# Side-chain replacements in a minibinder against a But2 domain protein

The target was the ubiquitin 3 binding protein But2 C-terminal domain-containing protein from Hypocreomycetidae.

Target sequence: MLAQTIFSILAIATTGLSAPVEPRSDDYFGPAEIHTYNINNGAIYDTDEGRVTKAPGNGGNDITTLLTFKYPEAARGKKCQFAFYLAPGENVIGSKKLDLYSSLAPAPGPRAGWGPGNQRNVHLGRMDVKVGGSATWEATYGPYMTQKTDCKKPGTVEGLELVGVYDLDAIYWNPAKSGPRIVIS

Starting binder sequence: DRASEILRTLIRLPDAFGKASPGVRQAVEILKKKGITKGTDEDVARAMADKEFQALFVNNFWEIRKIAEQQ

Computed backbone of the complex, before any changes:
Amino acid sequence: MLAQTIFSILAIATTGLSAPVEPRSDDYFGPAEIHTYNINNGAIYDTDEGRVTKAPGNGGNDITTLLTFKYPEAARGKKCQFAFYLAPGENVIGSKKLDLYSSLAPAPGPRAGWGPGNQRNVHLGRMDVKVGGSATWEATYGPYMTQKTDCKKPGTVEGLELVGVYDLDAIYWNPAKSGPRIVIS
Amino acid sequence: DRASEILRTLIRLPDAFGKASPGVRQAVEILKKKGITKGTDEDVARAMADKEFQALFVNNFWEIRKIAEQQ
Repeated sequence: MLAQTIFSILAIATTGLSAPVEPRSDDYFGPAEIHTYNINNGAIYDTDEGRVTKAPGNGGNDITTLLTFKYPEAARGKKCQFAFYLAPGENVIGSKKLDLYSSLAPAPGPRAGWGPGNQRNVHLGRMDVKVGGSATWEATYGPYMTQKTDCKKPGTVEGLELVGVYDLDAIYWNPAKSGPRIVIS
Repeated sequence: DRASEILRTLIRLPDAFGKASPGVRQAVEILKKKGITKGTDEDVARAMADKEFQALFVNNFWEIRKIAEQQ
């Protein structure tokens, strides 16, 4: 967990000191918020536990993760790329894949049923996740988020979604140690 | 592999889950009906081959893990 702690400090903490402006290959920021989304009934829940789940016998109640990213000042003029990391000891079952989609809007907050409708937009790529490491891209459908491209302006709020793949897929993570991030370079 | 160890705890110590949510208790009942009690590699494979059990285990994983880690 060493690199993640350093990134948080470098990205924001400059009380009484000049912030480092030079990015490193392991500089990144996590989502400002995550929510779980049930695709069968449209429910969105607050969560402090990372989770994407599919199973054949779940009655269609697949769970996705809705991501809200807020671009920090450290991203100004830099390149950004999506990554997904699992610390040792995280749990994966099944296909061990994640699809990344853009969203038309960030999650509006928790709700019991169908909310703003289908917010899932463009399929950006498919990742193979790895416990103890960063996911690798199995497929990409353009450069956005899957390659290093210009970061959005600081203060921009962006929605993305992680979706399970095939029949059985369960990926669980502790957001304090693991999960989605945007790598700044 | 970590998920397998959590599953073995559910198989070996079903009474630890007696006050768990209905989904977890239903998962325990499936294991009892199938005689899955030892937590061997064969038992793990048999449990996960049952699609109803598989869905309950996956859907309730965070609760099952929390209880298992207390054992």

All structures and changes in binding were computed, and none was checked by experiment.

## The middle of helix 4 and the start of helix 1

The first design carried V58I in helix 4, where the binder's valine lay against target Thr53 and Ala170 and made a backbone hydrogen bond to target Tyr172. The replacement was predicted to improve binding and became the baseline. Isoleucine kept the same contacts, so its extra methylene group probably filled the space more completely.

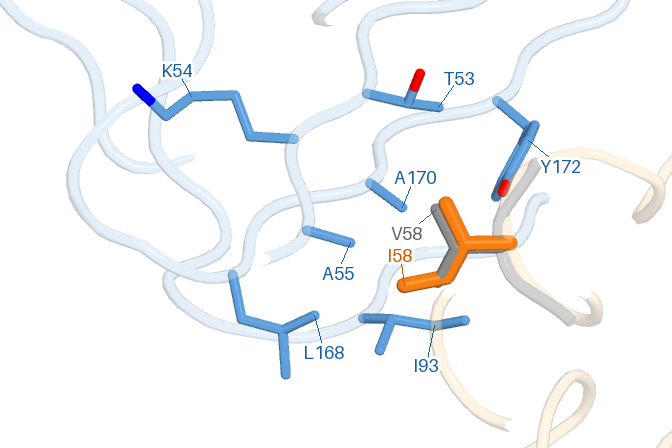
V58I beside target Thr53, Ala170 and Tyr172, with the old side chain in gray, the new one in orange and target residues in blue. These views use one predicted model apiece and draw its polar contacts as dashes; a bond that most other predictions lack is treated as absent in the text.

A55T changed a helix 4 alanine that rested on the target loop at Gly57 and Asn58. Predicted affinity was far lower, and the alanine was retained. The binder could not be placed reliably, perhaps because a branched side chain did not fit so close to the loop.

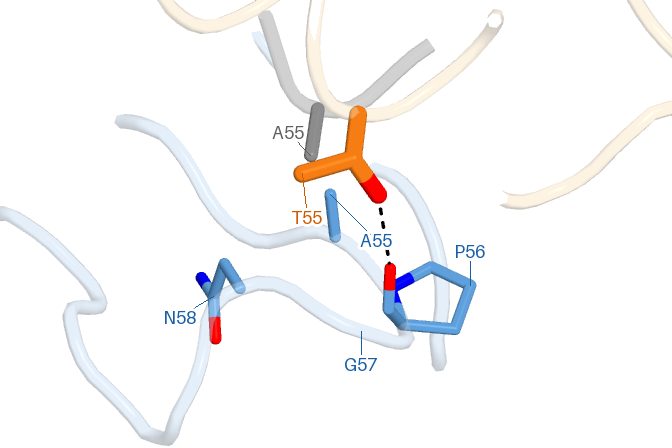
A55T in the binder, next to target Pro56, Gly57 and Asn58.

In helix 1, I6Q replaced an isoleucine that only grazed target Asn91. This design was predicted to bind much worse than the baseline and gave no dependable complex. So slight a contact did not explain the loss, although Ile6 may have supported the binder's own hydrophobic packing.

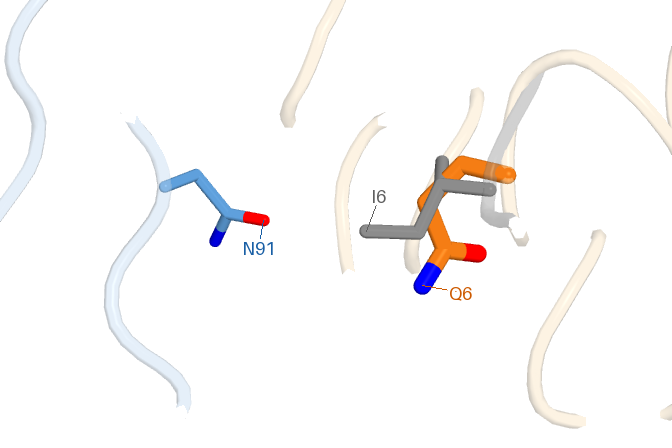
I6Q near target Asn91.

I58Y put an aromatic ring where the binder's isoleucine met target Thr53, Ala170 and Tyr172. It was predicted to be severely damaging, and Ile58 stayed. The bound arrangement was uncertain, but the results for valine, isoleucine and tyrosine suggested room for a medium aliphatic side chain and too little for a phenol ring.

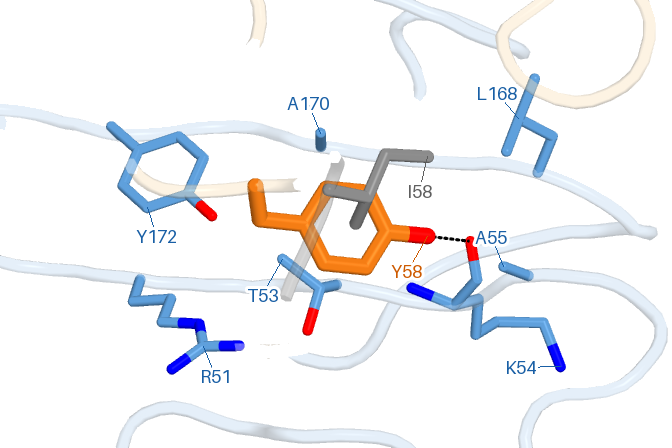
I58Y among target Thr53, Leu168, Ala170 and Tyr172.

R2Q exchanged a helix 1 arginine that leaned on target Asn91. The design was superior by the score and became the baseline, now carrying R2Q and V58I. Gln2 lay against target Gly89 instead, and binder Arg65 gained a hydrogen bond to the backbone of that glycine. Removing a long, positive side chain may have let Arg65 approach the loop.

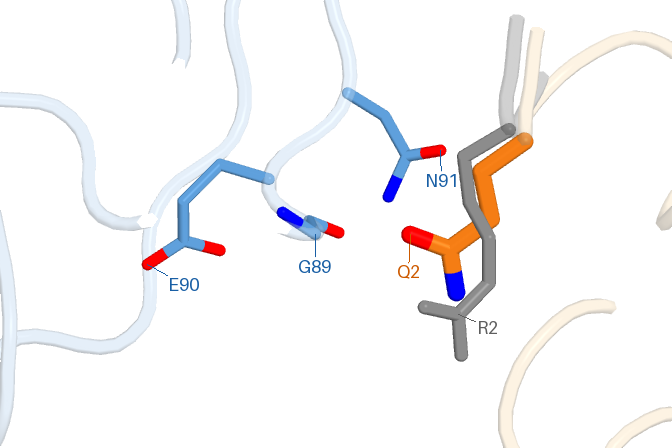
R2Q beside target Gly89, Glu90 and Asn91.

## Helix 4 along the target's strands and loops

K51E reversed the charge of a binder lysine that brushed target Gly57. Predicted affinity was essentially unchanged, and the baseline kept lysine. Glutamate settled against target Pro56, but neither this contact nor the charge appeared to matter much.

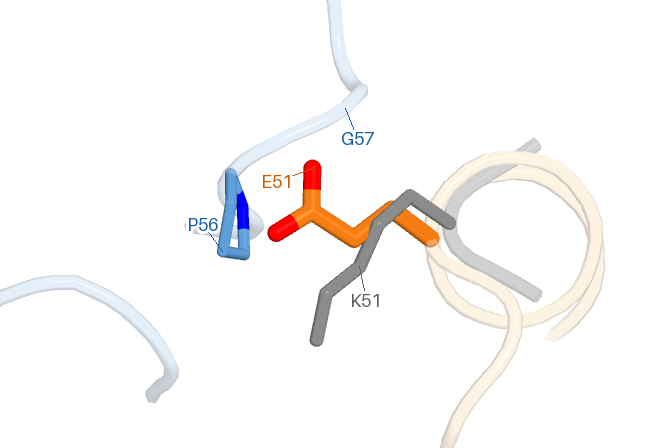
K51E near target Pro56 and Gly57.

F61Y added a hydroxyl group to the binder ring that packed against target Asn91 and Tyr172. It was predicted to impair binding greatly. Tyrosine preserved those contacts and formed a hydrogen bond to Asn91, while binder Gln2 lost its contact with target Gly89. The new bond may not have repaid the cost of removing water from the hydroxyl or shifting the neighboring residues.

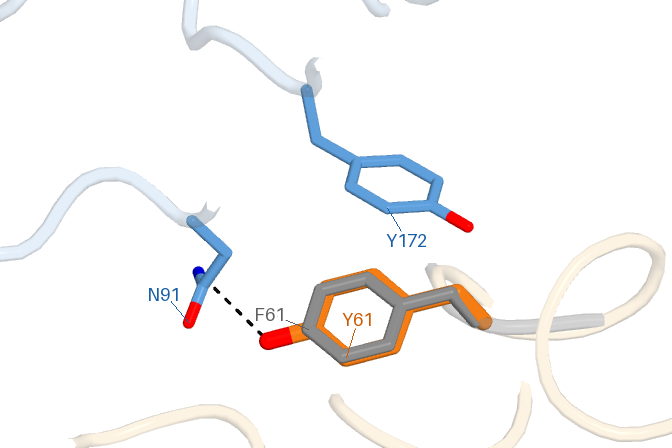
F61Y with target Asn91 and Tyr172.

F61V substituted a small, branched side chain for the same ring over target Asn91 and Tyr172. This design was far inferior by the score, and no reliable binding mode emerged. Valine was hydrophobic but presumably too short to cover the surface that phenylalanine had occupied.

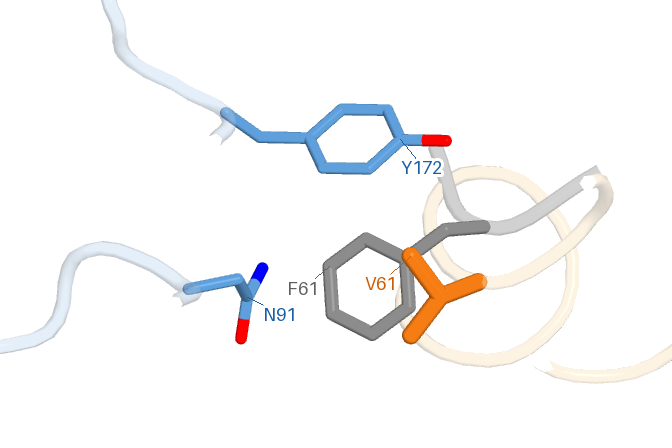
F61V facing target Asn91 and Tyr172.

F61N offered those two target residues a polar amide in place of the ring. Predicted affinity was much lower, so Phe61 remained. The complex could not be modelled with confidence. Together, the three replacements implied that this site favored a broad, entirely nonpolar ring.

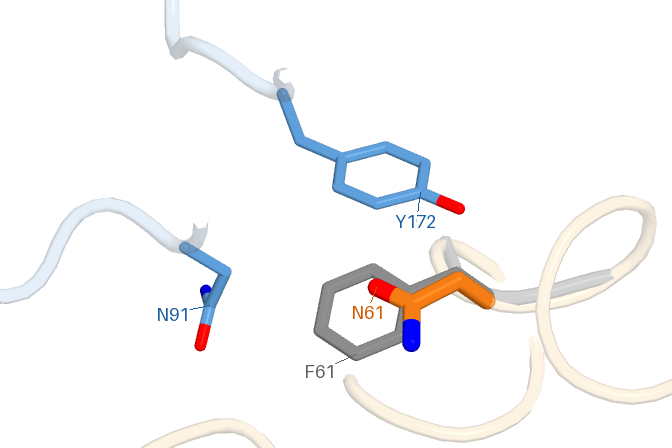
F61N laid onto the earlier design's pose, with target Asn91 and Tyr172.

A55K introduced a long, charged side chain where binder Ala55 met target Gly57 and Asn58. The design was predicted to bind far worse, and its placement on the target was unresolved. As with threonine, the likely cause was a lack of room for much more than a methyl group.

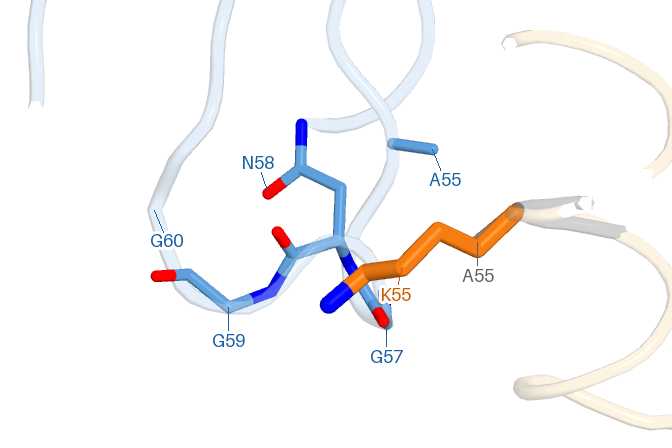
A55K in the binder, laid onto the earlier design's pose beside target Gly57, Asn58, Gly59 and Gly60.

N59D placed a negative charge on a binder residue that made a backbone hydrogen bond to target Arg51. The replacement was predicted to be advantageous and joined R2Q and V58I in the baseline. Aspartate kept the backbone bond, and no new contact explained the gain. Attraction to the positive Arg51 was a plausible cause, although no salt bridge appeared.

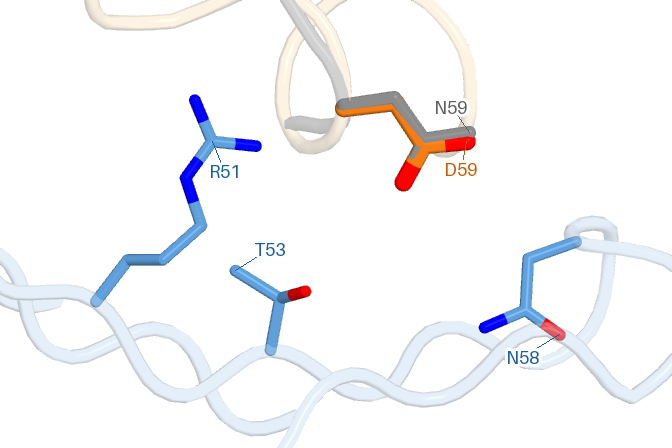
N59D near target Arg51, Thr53 and Asn58.

F57I removed the binder ring that lay on Ile93 in a target strand. Predicted affinity was lower, and Phe57 was kept. The new isoleucine no longer met Ile93 and only skimmed target Tyr172, suggesting that it lacked the reach for this hydrophobic contact.

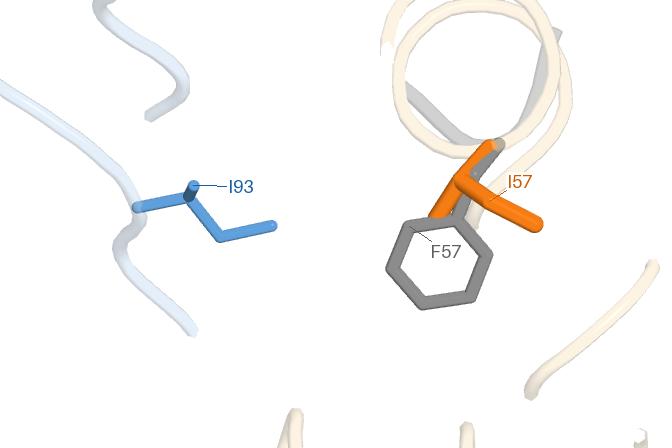
F57I beside target Ile93.

K51N put a shorter, neutral side chain in place of the binder lysine, which lightly touched target Pro56 and Gly57 in this baseline. It was predicted to be tolerated, with no clear gain, and was not adopted. Asparagine made the same faint contacts. Like the glutamate result, this suggested that position 51 contributed little.

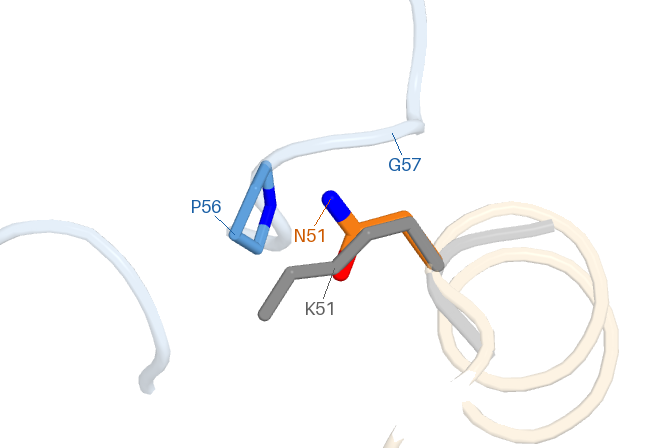
K51N next to target Pro56 and Gly57.

## Positions along helix 1

L10M replaced a binder leucine that had no persistent contact with the target. The design was predicted to bind about as well as the baseline, which was left unchanged. Methionine made no lasting contact either, consistent with a conservative exchange away from the interface.

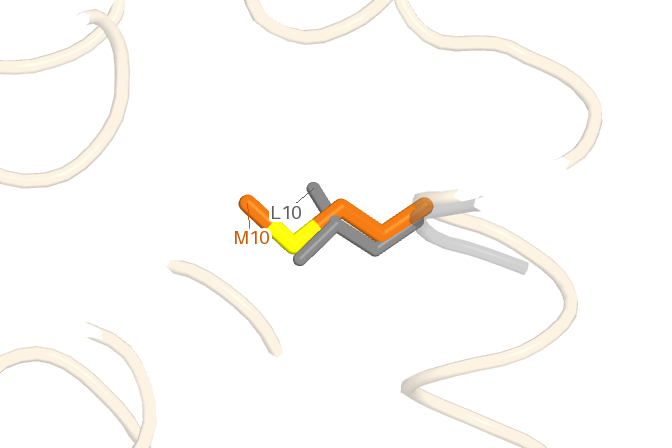
L10M, with no target residue close enough to be drawn.

A3K lengthened and charged the binder alanine that sat against target Ile93. It was predicted to be highly damaging and was not carried forward. No trustworthy complex was obtained, but lysine was probably too large and too polar for this close, hydrophobic contact.

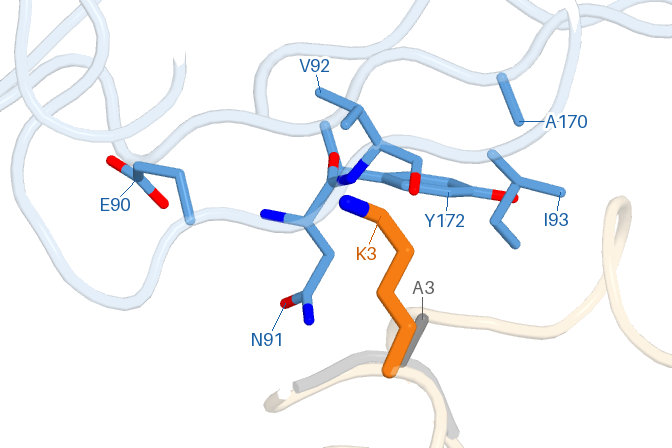
A3K laid onto the earlier design's pose, near target Asn91, Val92, Ile93 and Tyr172.

## The interface as a whole

The best design combined R2Q, V58I and N59D. It was predicted to bind far better than the starting binder, and its interface was modelled with confidence.

Final binder sequence: DQASEILRTLIRLPDAFGKASPGVRQAVEILKKKGITKGTDEDVARAMADKEFQALFIDNFWEIRKIAEQQ

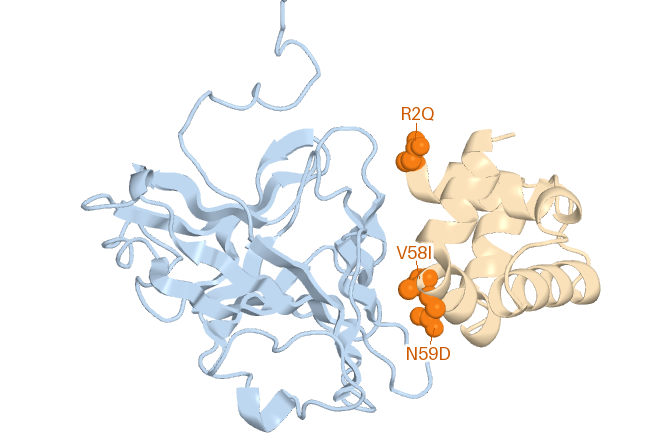
The final complex, with the target in pale blue, the binder in pale orange and the side chains changed by R2Q, V58I and N59D as orange spheres.

Helix 4 carried most of the modelled interface. The predictions favored a medium aliphatic side chain, isoleucine, at binder position 58 against target Thr53 and Ala170. They also favored phenylalanine at 57 against target Ile93 and at 61 against target Asn91 and Tyr172. Among the binder's polar positions, aspartate was preferred to asparagine at 59, near target Arg51, and glutamine to arginine at 2.

Other binder residues took part in the final interface but were never varied. Gln54 lay on target Leu168. Trp62 rested against target Glu49, Tyr172 and Trp173 and hydrogen-bonded to the backbone of target Gly50. Arg65 formed a salt bridge with target Glu90 and a hydrogen bond to target Asn91.

Binder positions 10 and 51 accepted the replacements tried. The predictions argued against enlarging the binder's Ala3 or Ala55, making Ile6 polar, placing tyrosine at 58 or 61, or shrinking Phe57 or Phe61. Overall, they favored small residues where the two proteins approached closely, well-fitted nonpolar side chains over the target's strands, and a negative charge near target Arg51.